# Fitting an antibody to a glycine-rich loop and a charged helix

How does an antibody grip a site that offers so little grease? This HMA domain-containing protein from Brachyspira presents a loop rich in glycine, beside a helix lined with amides and charges. Glycine has no side chain to hold, and polar groups give up water only at a cost.

Target: MKNVTIKIKGMGCQNCVKAVTEELSALDGVSKVNVSLENACAEVEYDESKVSTDKMLDTIKELEYEPSL

Starting antibody Fv: VH: QVQLQESGPGLVKPSETLSLTCTVSGYSISDDSIWGWIRQPPGKGLEWIGSILDGRFKYYNPSLKTRVTISVDTSKNQFSLKLSSVTAADTAVYYCARFNYDFSDPSGLSDDDIHIWGQGTMVTVSS VL: QSALTQPPSASGSPGQSVTISCTGTSSDSRYFDDISWYQQHPGKAPKLMIYEDSKRPSGVPDRFSGSKSGNTASLTVSGLQAEDEADYYCSSLGHKNELVFGGGTKLTVL

Modelled complex:
């Protein structure tokens, strides 16, 4: 299990937090997701053999937010 | 202490462009907030036109998107609305507003840290 | 079309309580959160009465209360006074950063 912090710009709502949390948690290999509006980031615990950080970034981009590592 | 003031012409001819400016004092438009334009036709409800998040990300009501441009001038701490090809249906009171989206700070919210509206400006579309 | 549904009118006598509902569509129920309520007197800008479902800004009397259950938010006005006669709007900020308003409820104090 690894941990990553993904910076996320373009989240302007509590419902945005729910959307990012739901979509990241649905990825096979993600075990924990903590999204913070205050810190503009998501903290993710994941199995690197099942999911990549690039897949997480793509997932957040599909929600029309601006992620980076 | 956050204050918003709409300015612009109160009368616009059909087919022309409605142009309004919101001047913000007491807060930077580049900081964590949503800066929105909302309108209300006489005797009707509130309609969101579009918003700017944190001074850069723009969102528009799909029913108006082809006619709406929202822009920012950070040096003047202003954001602006242009609505093209207006008709009588665009006659309304136009409000600018700031919406706070992060309520996780327990240090206390004041009225200035919550949702703040300008006083509104009436725009009439008429020949 | 509004994605938030309010009754067009509500009424009560002075001293009574009135509850105004705001219901999201079932397709959006997962993201029905952070509900605000606005009071608007004729000719005036909307005034924030409730934010984050149930919180009052300073200066708003505690006889205004907000609650949310499932896909329905409620504004309750207790101890009705003549000055409470106004239009009331609910709003939500959706997950695509869209601002949504209910259609409004005209509250009459009889």
């Amino acid at each position: 299990m690894k941990n990553v912090t993904i910076k996320i710009k373009g989240m302007g709502c509590q419902n945005c937090v729910k959307a990012v949390t739901e979509e990241l948690s649905a990825l096979d290999g993600v075990s924990k997701v903590n999204v913070s509006l205050e810190n503009a980031c998501a903290e993710v615990e994941y199995d690197e053999s099942k999911v990549s950080t690039d897949k997480m970034l793509d997932t957040i981009k599909e929600l029309e937010y601006e992620p980076s590592l | 202490q956050v204050q918003l003031q709409e300015s612009g012409p109160g009368l616009v001819k059909p087919s022309e462009t409605l142009s309004l400016t919101c001047t913000v004092s007491g807060y930077s438009i580049s900081d964590d907030s949503i800066w929105g334009w909302i309108r209300q036709p006489p005797g009707k409800g509130l309609e969101w036109i579009g918003s700017i998040l944190d001074g850069r990300f723009k969102y528009y009501n799909p029913s108006l998107k082809t006619r709406v441009t929202i822009s920012v001038d950070t040096s003047k701490n202003q954001f602006s609305l242009k609505l093209s090809s207006v008709t009588a249906a665009d006659t309304a009171v136009y409000y600018c507003a700031r919406f706070n989206y992060d309520f996780s700070d327990p240090s206390g919210l004041s009225d200035d840290d919550i949702h703040i509206w300008g006083q509104g400006t009436m725009v009439t579309v008429s020949s | 079309q509004s994605a938030l549904t309010q009754p067009p009118s509500a009424s009560g006598s002075p001293g009574q309580s009135v509850t105004i509902s705001c219901t999201g569509t079932s397709s959006d129920s997962r993201y029905f959160d952070d509900i605000s309520w606005y009071q608007q007197h004729p000719g005036k800008a909307p005034k924030l009465m409730i934010y984050e479902d149930s919180k009052r800004p300073s200066g708003v009397p505690d006889r205004f209360s907000g609650s949310k259950s499932g896909n329905t938010a409620s504004l309750t006005v207790s101890g009705l006074q003549a000055e409470d006669e106004a239009d009331y709007y609910c709003s939500s900020l959706g997950h695509k950063n869209e601002l949504v308003f209910g259609g409004g409820t005209k509250l009459t104090v009889l």

All structures and binding effects here are computed, and none has been tested by experiment.

Numbering is sequential along each chain. Antibody residues carry VH or VL, and unlabelled residues are the target's. Each mutant is built from and compared with the reference, the best design so far.

## 1. VH L53→A and VL Y31→I

Problem: What happens with smaller side chains in both CDR-H2 and CDR-L1?

Solution: The modelled interaction gets much weaker. In the reference, VH L53 covers G10 and G12, while VL Y31 lies along N15, K18 and A19 and hydrogen-bonds to E22. The mutant has no reliable pose, and neither change can be blamed alone.

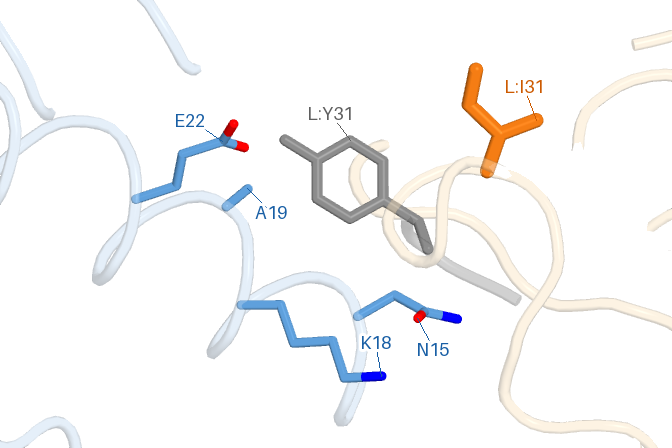
VL Y31→I overlaid on the earlier pose near N15, K18, A19 and E22, with the old side chain gray, the new orange and the target blue. Dashes in these pictures mark polar contacts in a single prediction; the discussion ignores those that don't recur across predictions.

## 2. VH F57→W

Problem: Does a larger aromatic suit this CDR-H2 position?

Solution: Tryptophan makes the modelled interaction far weaker. Phenylalanine rests against K9, G10 and E66, whereas the mutant finds no convincing placement. The double ring may be too broad here.

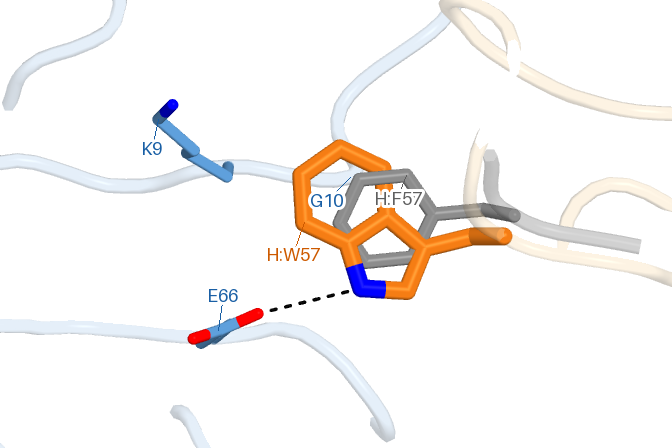
VH F57→W with K9, G10 and E66.

## 3. VL H95→E

Problem: How does an acid fare in CDR-L3?

Solution: The modelled interaction weakens. Histidine sits against N15 and A19 and makes a backbone hydrogen bond with Y65. Glutamate's pose is uncertain, but a flexible charge is plausibly a poor substitute for a flat ring.

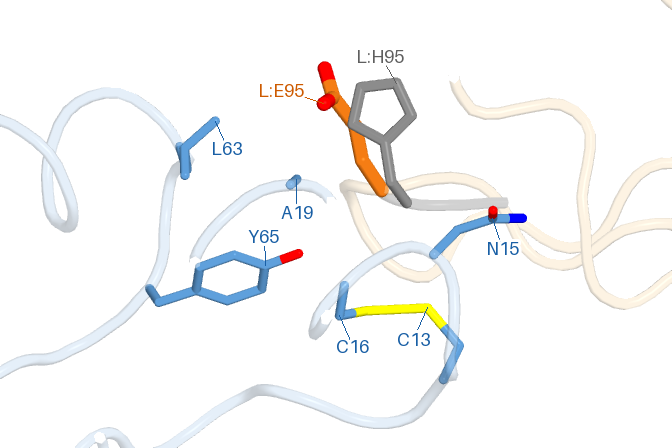
VL H95→E near N15, A19 and Y65.

## 4. VH L53→W

Problem: What does extra bulk do here in CDR-H2?

Solution: It leaves the modelled interaction much weaker. Leucine lies over G10 and G12, and the tryptophan mutant cannot be placed with confidence. Against bare backbone, a large ring probably has no pocket to enter.

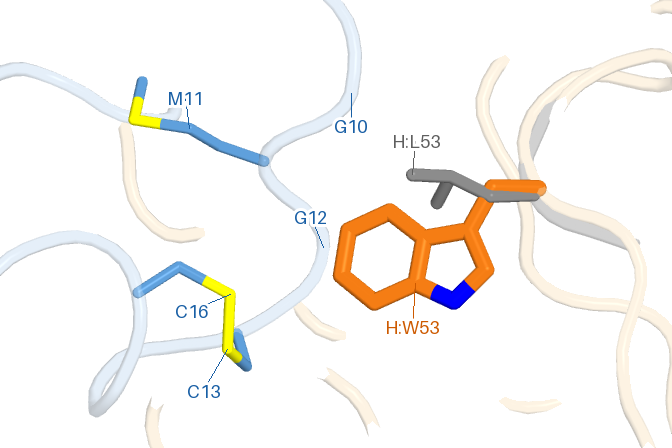
VH L53→W overlaid on the earlier pose near G10, M11 and G12.

## 5. VL H95→V

Problem: Can a small hydrophobe replace this histidine?

Solution: With valine, the modelled interaction gets weaker. No dependable pose shows what becomes of the contacts with N15, A19 and Y65. Since glutamate also loses ground, the ring's shape may matter.

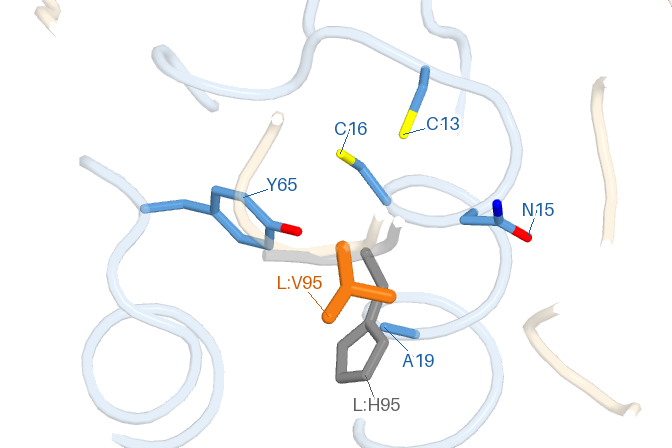
VL H95→V near N15, A19 and Y65.

## 6. VL G94→S

Problem: What comes of giving this CDR-L3 glycine a side chain?

Solution: The modelled interaction gets stronger, and this mutant becomes the reference. Both residues only graze C13, N15 and C16, but VL D34 gains a hydrogen bond to the backbone of Q14. Serine may help indirectly by restricting the loop's flexibility.

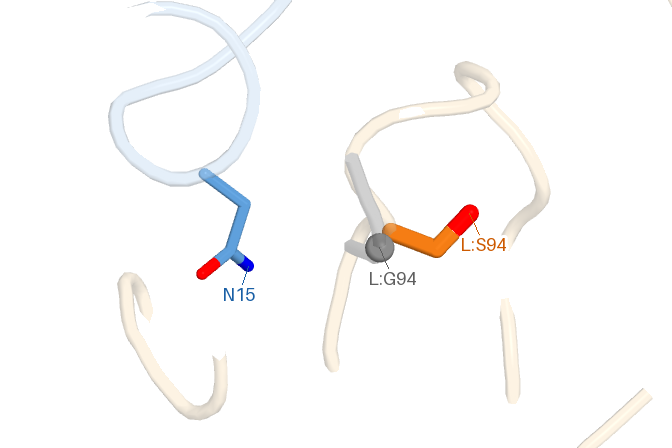
VL G94→S beside N15.

## 7. VH Y101→T and VL D33→Q

Problem: What if CDR-H3 loses a ring and CDR-L1 a charge?

Solution: Together they weaken the modelled interaction sharply. VH Y101 leans on G12 and L37, while VL D33 makes a backbone hydrogen bond with N15 and a salt bridge with K18. Neutral glutamine cannot keep that bridge, but the mutant's pose is unresolved and either change could be responsible.

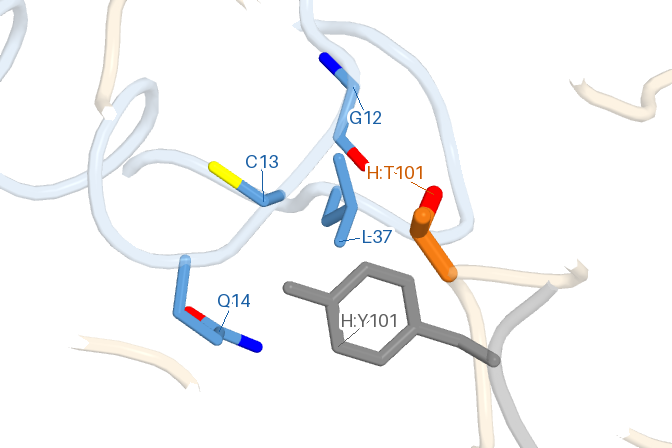
VH Y101→T overlaid on the earlier pose near G12, Q14 and L37.

## 8. VH Y101→N

Problem: Can an amide stand in for this tyrosine?

Solution: The modelled interaction is about the same, so the reference stays. Tyrosine's packing on G12 and L37 gives way to light contact with M11, G12 and L37. The aromatic ring appears dispensable.

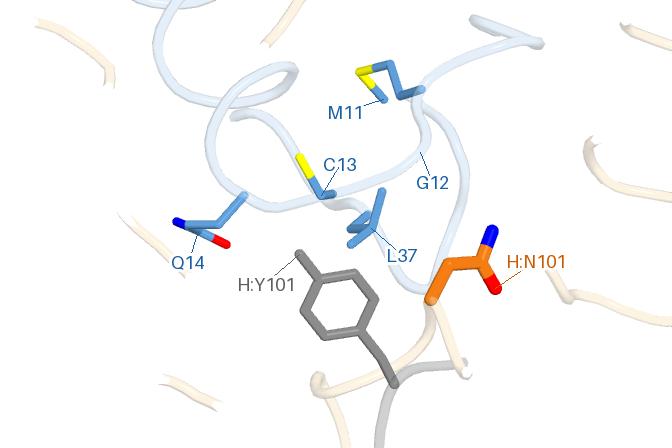
VH Y101→N near M11, G12 and L37.

## 9. VH R56→K

Problem: Does the kind of positive charge matter in CDR-H2?

Solution: The modelled interaction holds steady, and arginine is retained. Both residues form a salt bridge with E66 while sitting near the like-charged K9. VL D34 loses its packing and hydrogen bond with Q14, which suggests those contacts are not decisive.

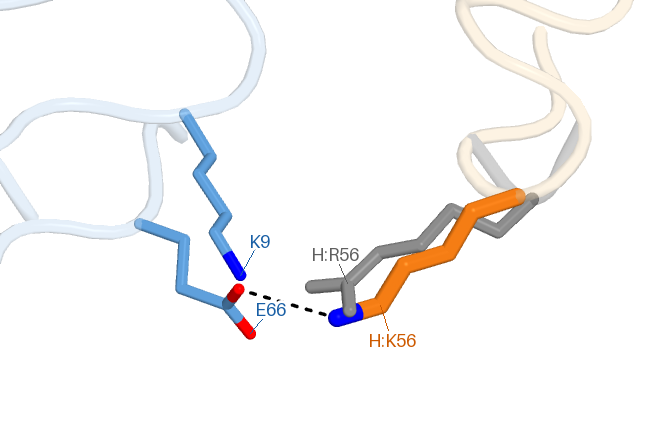
VH R56→K with K9 and E66.

## 10. VL N97→F

Problem: How does an aromatic compare with this CDR-L3 amide?

Solution: A much weaker modelled interaction results. Asparagine hydrogen-bonds to the backbone of G10 and G12. The mutant has no trustworthy pose, likely because phenylalanine adds bulk and cannot supply those bonds.

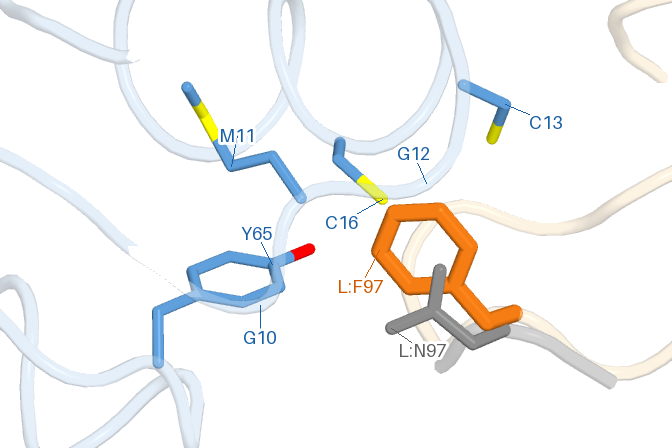
VL N97→F overlaid on the earlier pose near G10, M11 and G12.

## 11. VL S94→R

Problem: What does a long, charged side chain do at this position?

Solution: Arginine greatly weakens the modelled interaction. Serine just brushes C13, N15 and C16, and the mutant does not settle into a clear pose. There may be room only for a small residue.

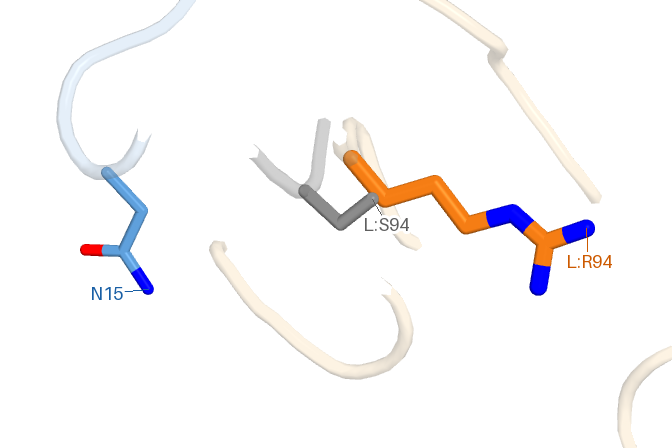
VL S94→R beside N15.

## 12. VH Y59→E

Problem: What follows from adding an acid to CDR-H2?

Solution: The modelled interaction becomes far weaker. Tyrosine makes only glancing contact with G10, and the mutant's placement is uncertain. So little contact does not explain the loss, though the ring might support neighbouring antibody loops.

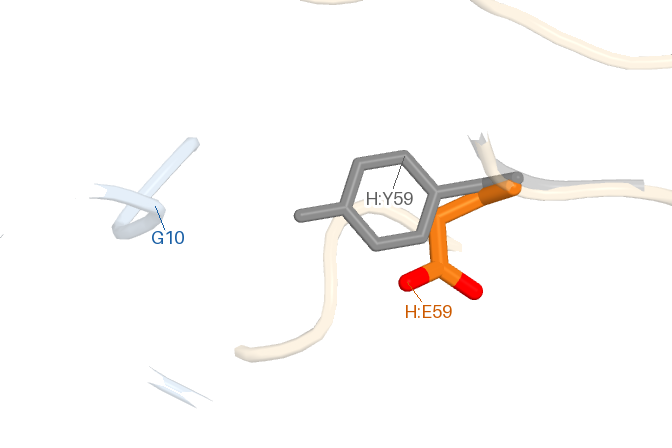
VH Y59→E overlaid on the earlier pose near G10.

## 13. VL Y31→N

Problem: How does a compact amide do in CDR-L1?

Solution: The modelled interaction strengthens, giving a new reference. Tyrosine spans N15, K18, A19 and E22, whereas asparagine merely skims N15. However, VL R30 now lies against A19 and gains a salt bridge with E23. Removing the ring may let that arginine reach the helix more fully.

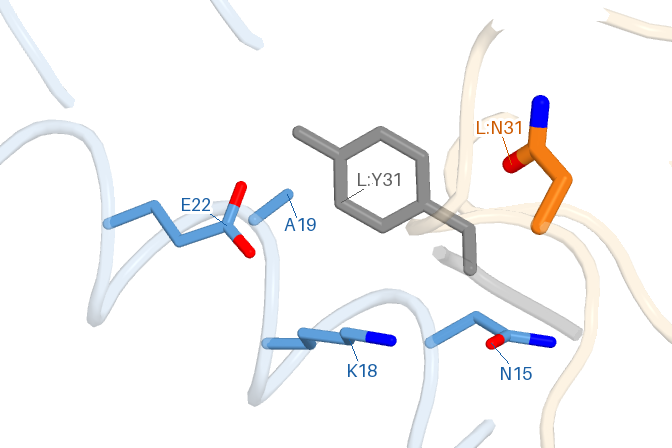
VL Y31→N with N15, K18, A19 and E22.

## 14. VH I114→L

Problem: Does side-chain branching matter here in CDR-H3?

Solution: The modelled interaction is essentially unchanged, and isoleucine stays. Neither isomer keeps a lasting contact with the target, which fits the neutral result.

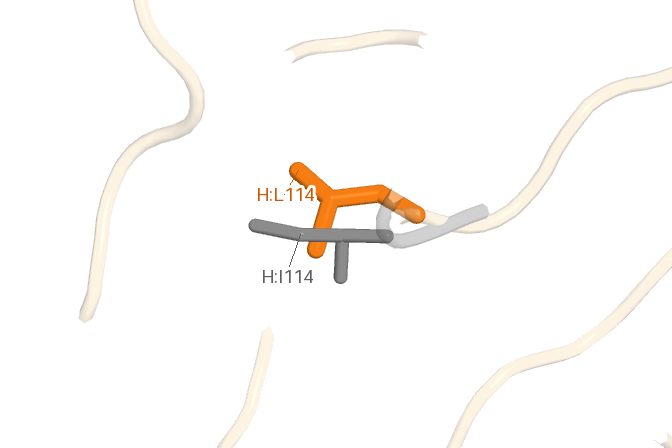
VH I114→L, with no target residue close enough to draw.

## 15. VH I34→L and VH Y59→N

Problem: What do these CDR-H1 and CDR-H2 changes do together?

Solution: The modelled interaction gets much weaker. VH I34 rests on G12 and VH Y59 grazes G10, but neither replacement stays in touch with the target. Less cover for the glycine loop may be the cause, though the two changes cannot be separated.

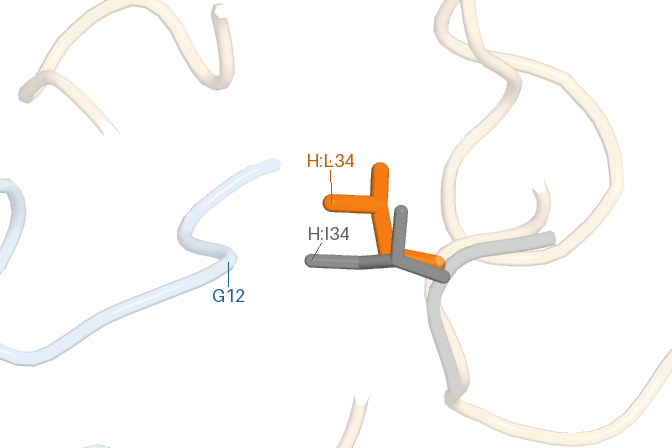
VH I34→L near G12.

## 16. VH Y101→S

Problem: Is serine a match for this CDR-H3 tyrosine?

Solution: Serine gives a weaker modelled interaction. Packing against G12 and L37 fades to a light touch. Asparagine also makes little contact yet holds level, so contacts do not fully explain the difference. Serine may simply be too short.

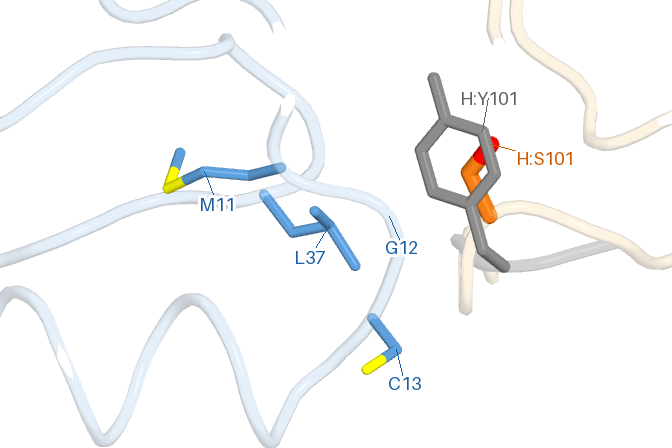
VH Y101→S near M11, G12 and L37.

## 17. VH F103→Y and VL L93→V

Problem: What comes of adding a hydroxyl in CDR-H3 while shortening a CDR-L3 side chain?

Solution: The modelled interaction gets stronger, and both changes enter the reference. Neither ring at VH 103 touches the target consistently. VL V93 gives up leucine's contact with G12 but keeps the packing on C13 and the backbone hydrogen bond with N15. VL N31 also gains a backbone hydrogen bond with N15. This pair alone cannot show which change helps.

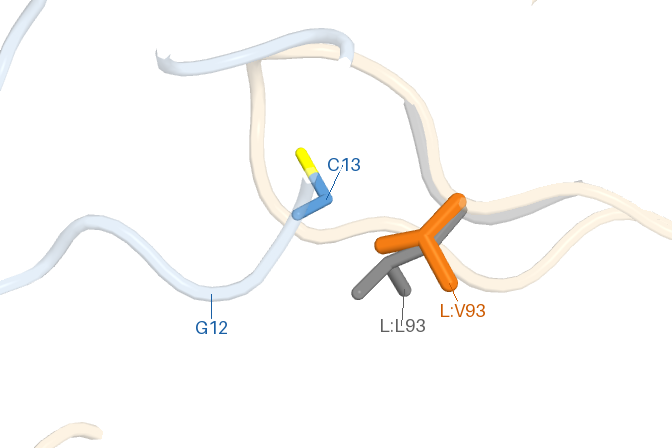
VL L93→V with G12 and C13.

## 18. VL V93→L

Problem: What happens if leucine returns while VH Y103 stays?

Solution: The modelled interaction weakens, so valine is kept. Both residues contact C13 and N15 in the same way. With leucine, VH I34 gains contact with G12, but VH S104 loses its hydrogen bond to E38. Valine is thus favored in this background, perhaps because it seats the whole interface better.

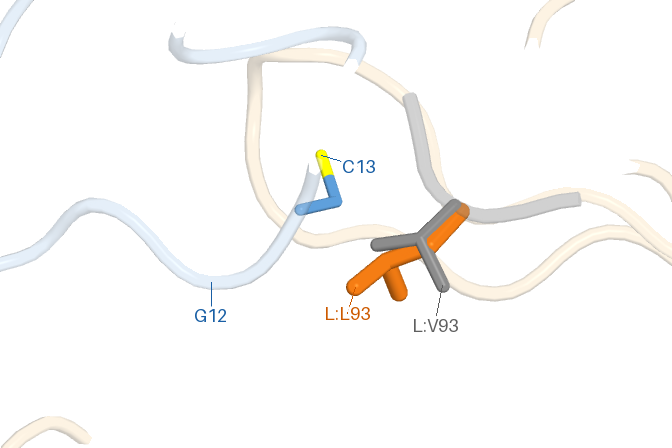
VL V93→L with G12 and C13.

## What this target wants

The best design combines VL G94→S, VL Y31→N, VL L93→V and VH F103→Y. Its modelled interaction is much stronger than the starting antibody's, and its interface is predicted with confidence.

Final design: VH: QVQLQESGPGLVKPSETLSLTCTVSGYSISDDSIWGWIRQPPGKGLEWIGSILDGRFKYYNPSLKTRVTISVDTSKNQFSLKLSSVTAADTAVYYCARFNYDYSDPSGLSDDDIHIWGQGTMVTVSS VL: QSALTQPPSASGSPGQSVTISCTGTSSDSRNFDDISWYQQHPGKAPKLMIYEDSKRPSGVPDRFSGSKSGNTASLTVSGLQAEDEADYYCSSVSHKNELVFGGGTKLTVL

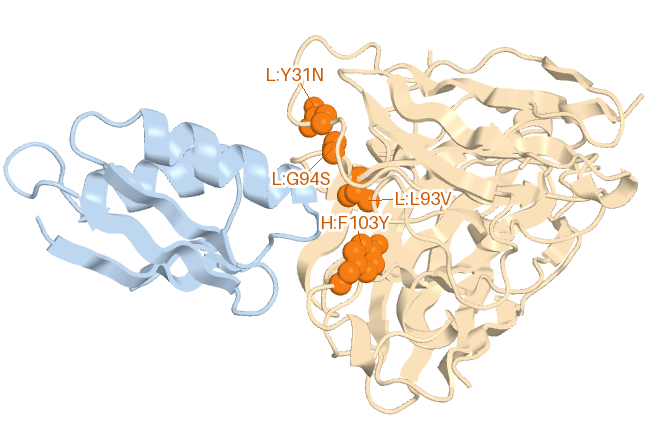
The final complex, with the target pale blue, the binder pale orange and the changed side chains as orange spheres.

At the target's glycine loop, the predictions favor moderate hydrophobes, VH L53 and VH F57, alongside the amide of VL N97, which bonds to the backbone of G10 and G12. VH 101, beside L37, accepts tyrosine or asparagine.

On the helix, they favor compact residues at VL N31, VL V93 and VL S94, and a histidine at VL 95. N15 is a hub, hydrogen-bonding with VL 31 to 33, VL S92 and VL V93. Around this core, VL R30 pairs with E22 and E23, VL D33 with K18, and either arginine or lysine at VH 56 with E66, while VH S104 hydrogen-bonds to E38.

The predictions argue against larger rings at VH 53 and VH 57, phenylalanine at VL 97, arginine at VL 94, serine at VH 101, glutamate at VH 59, and glutamate or valine at VL 95. Overall, they favor close fit and well-placed polar groups over added bulk.